# Swaps in a minibinder against a bacterial TetR family transcriptional regulator

Target, a bacterial TetR family transcriptional regulator: MATKSQRGPYSKGVARRAEILRVALEAYQTSGRQGPSLRSIAAAAGLTEAGVLHYFGSKDELLVEVLVARDREYAAAHDLTTLDGIWSALAHTTRTPGLIKLFVDMTAAAADPAHPAHAFMRRRTRALLGLIENITGPGHAWQGRILLAAAEGLQIQWLRDPSTDIVGDLRRLAAGLGLPVDD

Starting minibinder: MKEAYKIMKQFVKNLKKHKPDMSNKQLAKQALEYAQRLYPDNPEVDDLFDEFADSDDDDLLDEFIDEVANA

Here is the predicted structure of the unmutated complex.
Amino acid sequence: MATKSQRGPYSKGVARRAEILRVALEAYQTSGRQGPSLRSIAAAAGLTEAGVLHYFGSKDELLVEVLVARDREYAAAHDLTTLDGIWSALAHTTRTPGLIKLFVDMTAAAADPAHPAHAFMRRRTRALLGLIENITGPGHAWQGRILLAAAEGLQIQWLRDPSTDIVGDLRRLAAGLGLPVDD
Amino acid sequence: MKEAYKIMKQFVKNLKKHKPDMSNKQLAKQALEYAQRLYPDNPEVDDLFDEFADSDDDDLLDEFIDEVANA
Repeated sequence: MATKSQRGPYSKGVARRAEILRVALEAYQTSGRQGPSLRSIAAAAGLTEAGVLHYFGSKDELLVEVLVARDREYAAAHDLTTLDGIWSALAHTTRTPGLIKLFVDMTAAAADPAHPAHAFMRRRTRALLGLIENITGPGHAWQGRILLAAAEGLQIQWLRDPSTDIVGDLRRLAAGLGLPVDD
Repeated sequence: MKEAYKIMKQFVKNLKKHKPDMSNKQLAKQALEYAQRLYPDNPEVDDLFDEFADSDDDDLLDEFIDEVANA
């Protein structure tokens, strides 16, 4: 029945899931490197841990969705069709150490094809390499791969040493690889 | 229209601004990869990807890009 109230059981479940996800993302954005616990996310959403997992299936699926939501916010705030926009989004990540830790953890977990991060990281890598190739022109595929690998590795180093200049080192690397570093 | 069409519309607008000579074939592929990244496991996005991302039908691709631009 297409004309029932938009607040039918499906619509309420979708809205509730989106609210839990918003709460989880905010908790990661305001946390330190350890990130929020599932318990604290559930409490902020007004639910038990089991209640949260009812909507997401598992903790790992929730955490992948938090990274997807982060990427949607970056897409809204930065022009990801340019290198400068990509650098701007990456520079912003140092304001949210909990999200950097989460990203690093999911990147490592993605090596397991059964883990929810596997498909997410494969799609993300394909999309970013395509964007970089569009920006830099054909024939630069390996340089884009090296830039992405370096971006991941520099985030790992930043977690141990927050003085790490992620964007500055990536800009220097891009220049050293012969890629355009300005729009 | 869904959120995916809205993000593809903005993405296409930005990409045409910076790369005005990009073909609609490449533009559709990039926009759909972008949408799949941001809306994973979305059946509508997956259906669009399957139909358009590797299409060689220029008329179909032109119609798709026009639809995205007017979303």

All structures and outcomes here came from computational prediction, and none was tested in an experiment.

## Leucine 38 to phenylalanine, tyrosine 39 to arginine

Here, swapping the binder's leucine 38 to phenylalanine and tyrosine 39 to arginine lowered predicted binding. In the starting design, which remained the baseline, Leu38 on helix 2 lay against target Asp71 and Arg72 and made a backbone hydrogen bond to the latter. Tyr39, in the following loop, also rested on that arginine. The mutant could not be placed reliably, though losing the tyrosine's contact may have contributed.

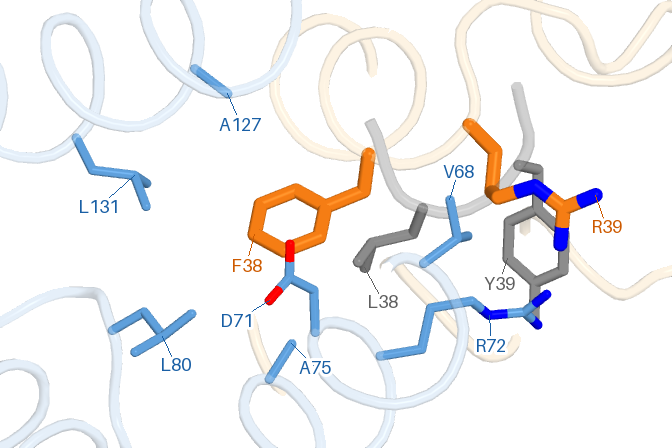
Leucine 38 to phenylalanine and tyrosine 39 to arginine near target Asp71 and Arg72, with old side chains gray, new ones orange and target residues blue. Dashes in these pictures mark polar contacts in a single prediction; the discussion ignores those that don't recur across predictions.

## Tyrosine 34 to histidine, leucine 38 to tryptophan

The His34/Trp38 mutant's predicted engagement with the target intensified greatly, making it the baseline. The binder shifted, and position 34 moved from target Ala75 to Leu80. Trp38 kept the backbone bond while its broad ring covered target Asp71, Ala75 and Leu128. On helix 1, Ile7 and Gln10 reached target Ala76, although Phe11 left target Leu131. Added nonpolar contact may explain the gain, but neither swap was tested alone.

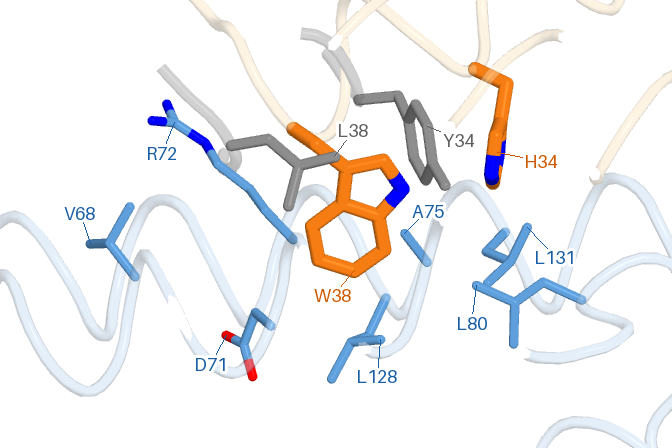
Leucine 38 to tryptophan and tyrosine 34 to histidine, with target Asp71, Ala75, Leu80 and Leu128.

## Lysine 6 to glutamine, lysine 19 to asparagine

According to the prediction, these swaps made the binder much worse at holding the target. Lys6 on helix 1 had only grazed target Ala76, and Gln6 found no lasting partner. Loop position 19 had none before or after. The binder's Gln30 lost its hydrogen bond to target Asn134, but the contacts hardly explained so large a drop.

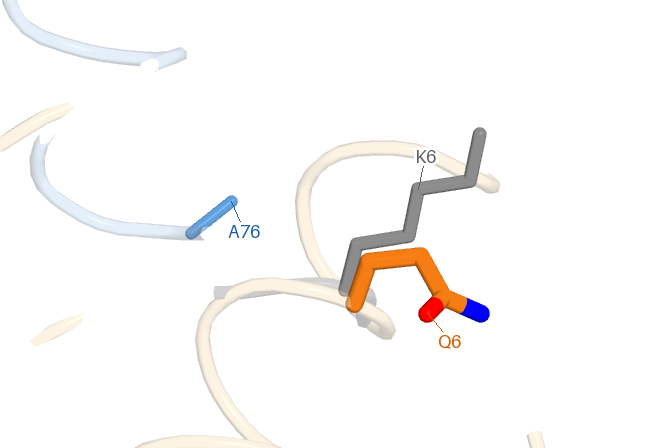
Lysine 6 to glutamine beside target Ala76.

## Lysine 6 to valine, arginine 37 to lysine

This pair sharply lowered predicted binding and left the binder's position uncertain. Lys6 had been peripheral, whereas Arg37 on helix 2 had lain across target Ala127 and Leu131. Lysine keeps arginine's charge but lacks its broad, flat end, so it may have covered that nonpolar patch poorly. Val6 could also have played a part.

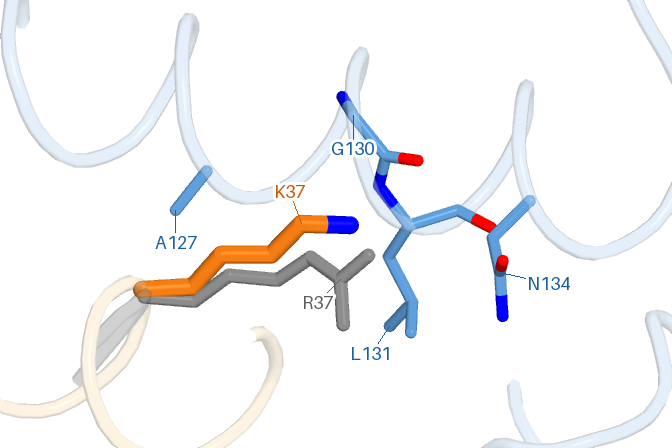
Arginine 37 to lysine near target Ala127 and Leu131, with the mutant laid onto the earlier pose.

## Isoleucine 7 to phenylalanine, asparagine 14 to serine

The Phe7/Ser14 mutant's predicted engagement faded severely, and no dependable placement emerged. Both swaps altered helix 1 contacts: Ile7 had nestled against target Arg72, Ala75 and Ala76, and Asn14 against target Asp79 and Thr81. The ring may have been too bulky, or the serine too short.

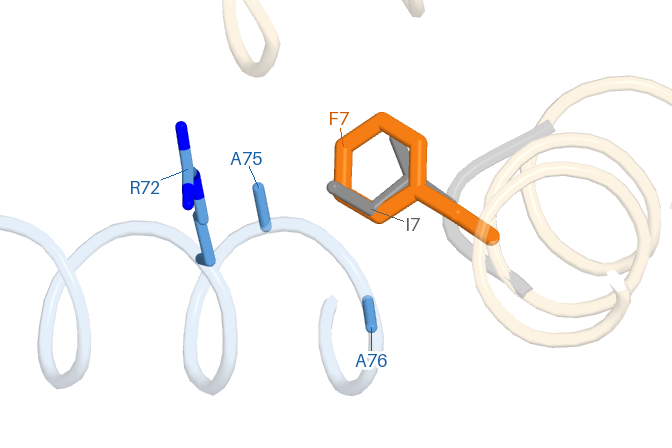
Isoleucine 7 to phenylalanine beside target Arg72, Ala75 and Ala76.

## Phenylalanine 11 to tyrosine, tyrosine 39 to asparagine

These swaps were predicted to make the binder far worse at holding the target. It adopted a different pose, in which Tyr11 kept Phe11's contact with target Thr81 and added contact and a backbone hydrogen bond with target Asn134. Asn39, however, lost the hold on target Arg72. A new hydrogen bond was thus no guarantee of a better design.

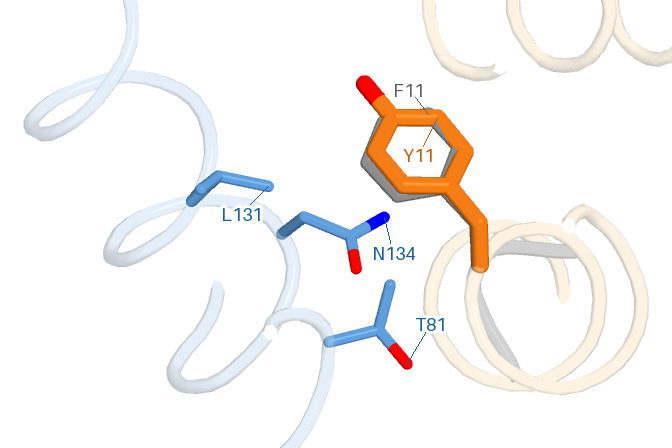
Phenylalanine 11 to tyrosine near target Thr81, Leu131 and Asn134, with the old binder laid onto the new pose.

## Glutamine 10 to valine, leucine 15 to valine

Here the two valines on helix 1 kept predicted binding about steady, and neither was carried forward. Val10 met target Ala76 as glutamine had, while Val15, shorter than leucine, only brushed target Thr81. The binder's Trp38 gained contact with target Leu80, and Gln30 lost its bond to target Asn134. These small changes may have offset one another.

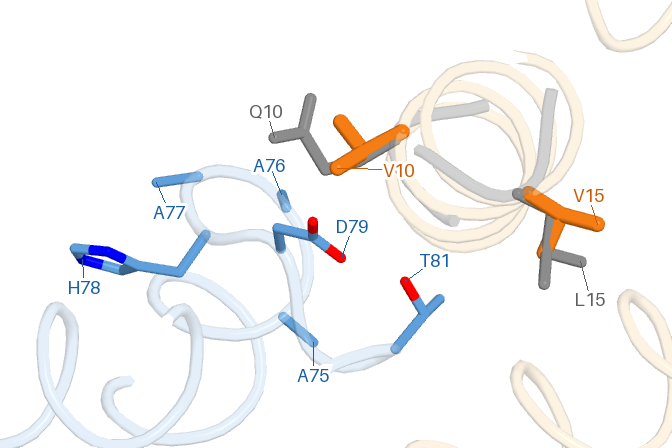
Glutamine 10 to valine and leucine 15 to valine, with target Ala76 and Thr81.

## Leucine 15 to valine, proline 40 to glutamate

The Val15/Glu40 mutant's predicted engagement fell steeply, leaving no trustworthy pose. Leu15 had touched target Thr81, and Pro40 target Arg123. Since Val15 had just been tolerated in another pairing, Glu40 was the likelier cause. Its charge might seem to suit an arginine, but proline's rigidity may have been needed to shape the loop after helix 2.

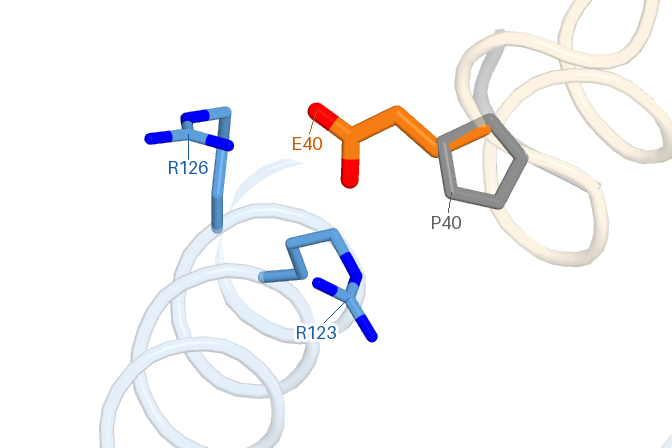
Proline 40 to glutamate near target Arg123 and Arg126, with the mutant laid onto the earlier pose.

## Arginine 37 to lysine, tyrosine 39 to tryptophan

According to the prediction, this pair left the binder much worse at holding the target. With no reliable placement, it was unclear what replaced Arg37's contacts with target Ala127 and Leu131, or Tyr39's with target Arg72. Lys37 had now appeared in two large losses, which cast suspicion on it without clearing Trp39.

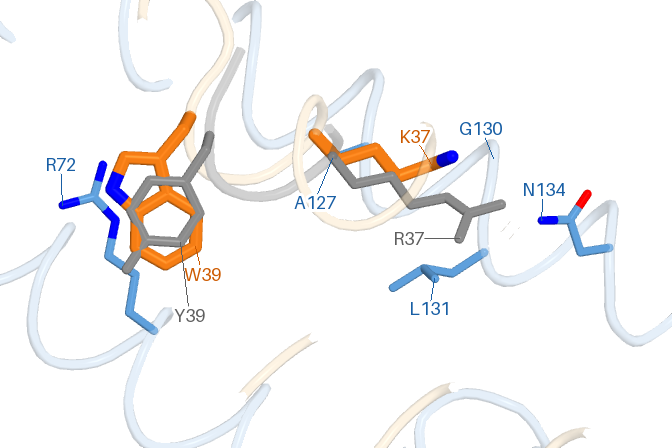
Arginine 37 to lysine and tyrosine 39 to tryptophan, with target Arg72, Ala127 and Leu131.

## Asparagine 14 to arginine, leucine 15 to serine

These swaps cut predicted binding heavily, and the mutant had no well-defined position. Asn14 and Leu15 had both leaned on target Thr81, with Asn14 also meeting target Asp79. Arginine could in principle pair with that aspartate, but it may have fitted poorly, while serine gave up leucine's nonpolar surface.

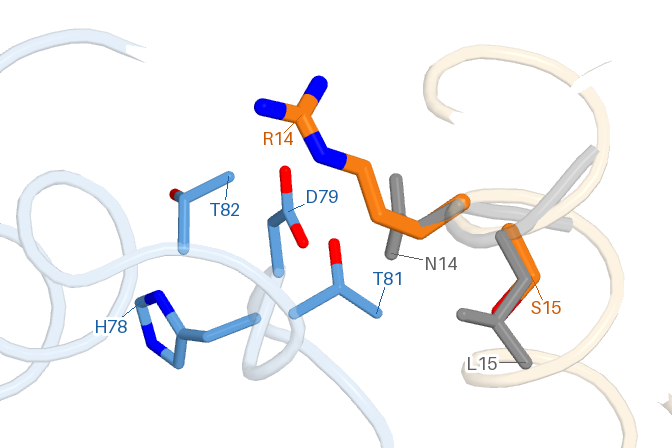
Asparagine 14 to arginine and leucine 15 to serine near target Asp79 and Thr81, with the mutant laid onto the earlier pose.

## Phenylalanine 11 to leucine, lysine 19 to asparagine

The Leu11/Asn19 mutant's predicted engagement weakened greatly, and its pose was unresolved. Lys19 had no consistent target partner, whereas Phe11 had rested on target Thr81. Losing the phenyl ring was a plausible cause, although Asn19 had also been part of an earlier loss.

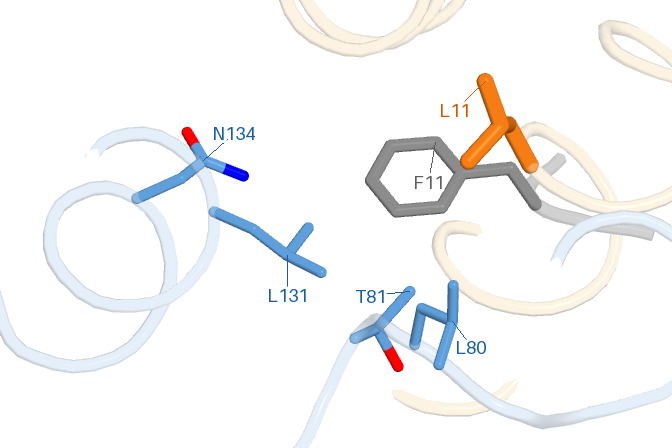
Phenylalanine 11 to leucine near target Thr81 and Leu131, with the mutant laid onto the earlier pose.

## Arginine 37 to tyrosine, tryptophan 38 to leucine

The prediction had these swaps making the binder better at holding the target, and the mutant became the baseline. Where Arg37 had touched target Ala127 and Leu131, Tyr37 hydrogen-bonded to target Asp71 and settled among target Phe120, Arg123, Arg124 and Ala127. A neutral ring with a hydroxyl probably suited this mix of nonpolar surface, arginines and an acid. The restored Leu38 lay against target Asp71 and Arg72, keeping the backbone bond.

The pose shifted too, costing Ile7 its contacts. Phe11 regained target Leu131, Asn14 hydrogen-bonded to target Asp79, and Lys19 to the backbone of target Asn134.

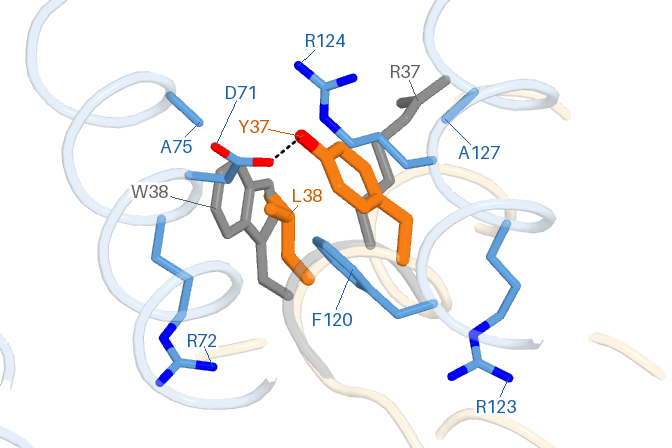
Arginine 37 to tyrosine and tryptophan 38 to leucine among target Asp71, Arg72, Phe120 and Arg124, with the old binder laid onto the new pose.

## Histidine 18 to lysine, histidine 34 to arginine

Here replacing both histidines greatly lowered predicted binding. His18 on helix 1 had hydrogen-bonded to target Asp79 and touched target Thr82, but Lys18 met only target Thr81. His34 had bonded to the backbone of target Ala127 and touched that residue and Leu131; Arg34 kept only the leucine contact. Phe11's contacts and Asn14's hydrogen bond also disappeared. A new salt bridge from the binder's Asp41 to target Arg17 evidently did not compensate.

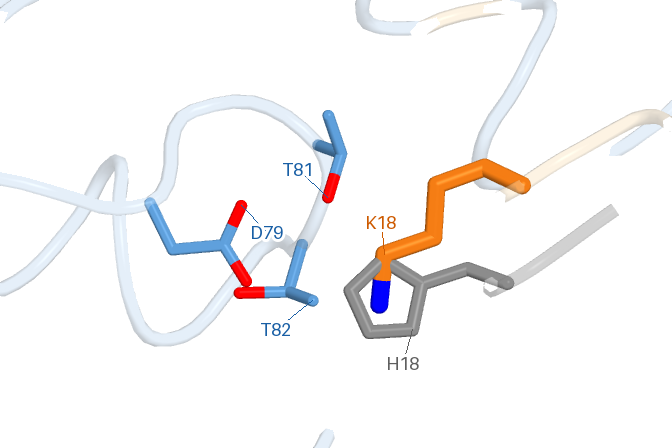
Histidine 18 to lysine beside target Asp79, Thr81 and Thr82.

## Lysine 19 to asparagine, glutamine 36 to arginine

The Asn19/Arg36 mutant's predicted engagement intensified, and it became the baseline. The contacts did not explain why. Asn19 gave up lysine's bond to the backbone of target Asn134 and only skimmed that residue. On helix 2, Arg36 kept glutamine's contact with target Arg123 but lost a hydrogen bond to target Arg126 and brought two positive charges together. Asn19's presence here did show that its earlier losses depended on context.

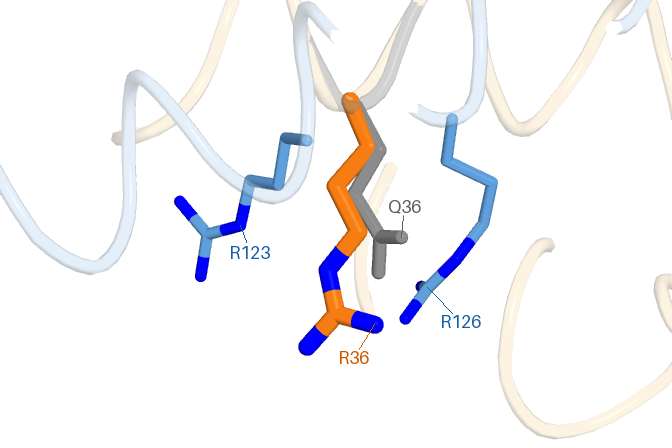
Glutamine 36 to arginine beside target Arg123 and Arg126.

## Glutamine 30 to methionine, leucine 38 to tyrosine

According to the prediction, these swaps made the binder far worse at holding the target. Met30 on helix 2 touched target Asn134 but could not replace glutamine's hydrogen bond. Tyr38 kept leucine's contacts and added target Ala75, while Glu33 and Arg36 came away from target Arg126 and Arg123. The helix may have been reseated unfavorably. Size alone was an unlikely reason, given the earlier gain with Trp38.

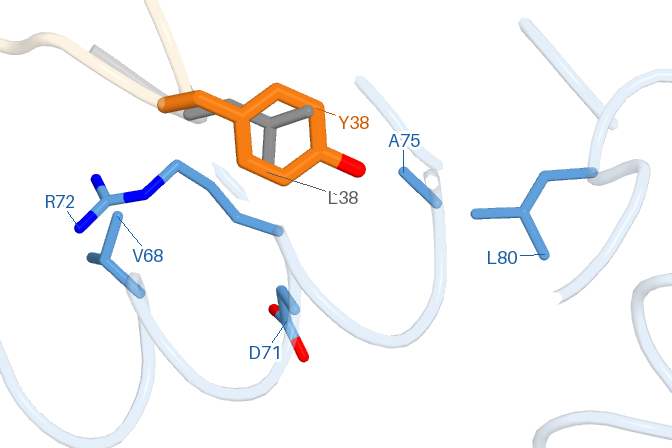
Leucine 38 to tyrosine near target Asp71, Arg72 and Ala75.

## Glutamate 33 to leucine, tyrosine 39 to glutamate

This pair lowered predicted binding by a wide margin. Leu33 on helix 2 kept glutamate's contact with target Arg126 and added target Ala127, while Glu39 formed a salt bridge with target Arg72. However, Gln30 lost its bond to target Asn134, and Arg36 left target Arg123. Charge pairing may have been a poor substitute for tyrosine lying against the arginine, though Leu33 could have shared the blame.

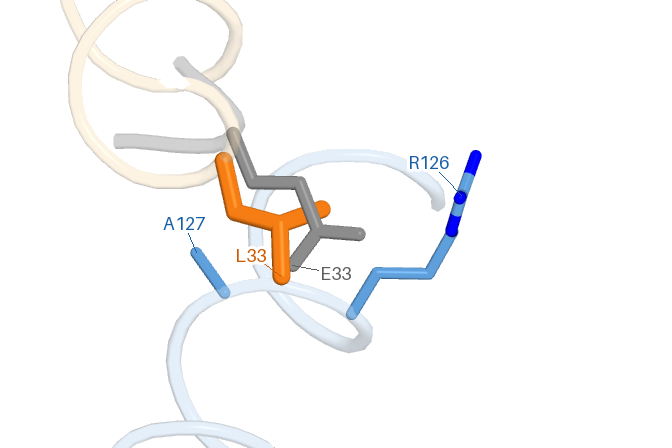
Glutamate 33 to leucine beside target Arg126 and Ala127.

## Asparagine 14 to aspartate, glutamine 30 to glutamate

The Asp14/Glu30 mutant's predicted engagement faded dramatically. Asp14 still touched target Asp79 and Thr81, but a like-charge encounter replaced the hydrogen bond to the aspartate. Glu30 lost the bond to target Asn134 and barely reached the surface. Each acid kept its amide's shape while removing a hydrogen-bond donor, which probably contributed to the loss.

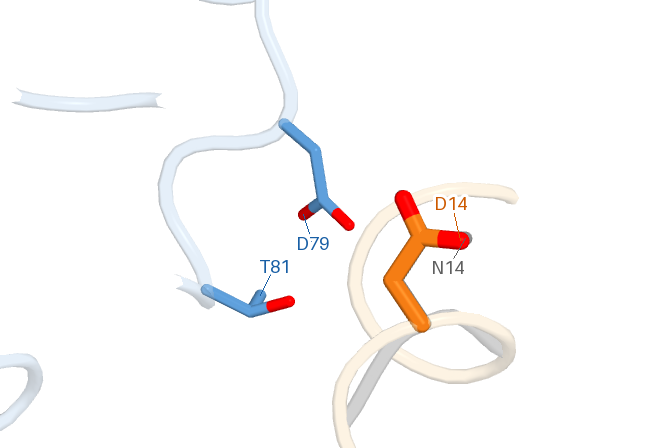
Asparagine 14 to aspartate beside target Asp79 and Thr81.

## The final design and what the predictions favored

The best design carried lysine 19 to asparagine, tyrosine 34 to histidine, glutamine 36 to arginine and arginine 37 to tyrosine, with position 38 back at leucine. It was predicted to bind far better than the start, through a confidently modelled interface.

Final minibinder: MKEAYKIMKQFVKNLKKHNPDMSNKQLAKQALEHARYLYPDNPEVDDLFDEFADSDDDDLLDEFIDEVANA

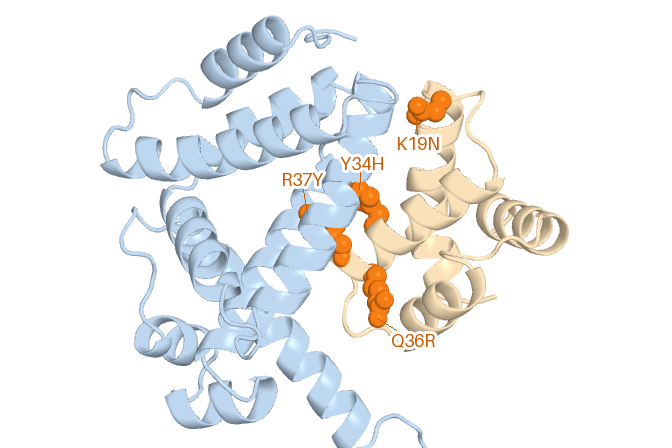
The final complex, with the target pale blue, the binder pale orange and side chains that differ from the start as orange spheres.

Because swaps came in pairs, preferences at single positions remained inferences. On helix 1, the predictions favored Phe11 against target Thr81 and Leu131, a nonpolar residue at 15 beside target Thr81, and the compact hydrogen-bond donors Asn14 and His18 facing target Asp79.

On helix 2, they favored Gln30's amide at target Asn134 and Tyr37's ring beside target Phe120, with its hydroxyl reaching target Asp71. Leucine or tryptophan served at 38, depending on its neighbors, with a backbone bond to target Arg72. In the next loop, Tyr39 against target Arg72 and Pro40 against target Val68 were worth keeping, since every mutant replacing either fared worse.

The predictions argued against lysine at 37, acids at 14, 30, 39 and 40, and trading the histidines for long basic side chains. Overall, they favored well-fitted rings and neutral hydrogen-bond donors over simply matching the target's charges.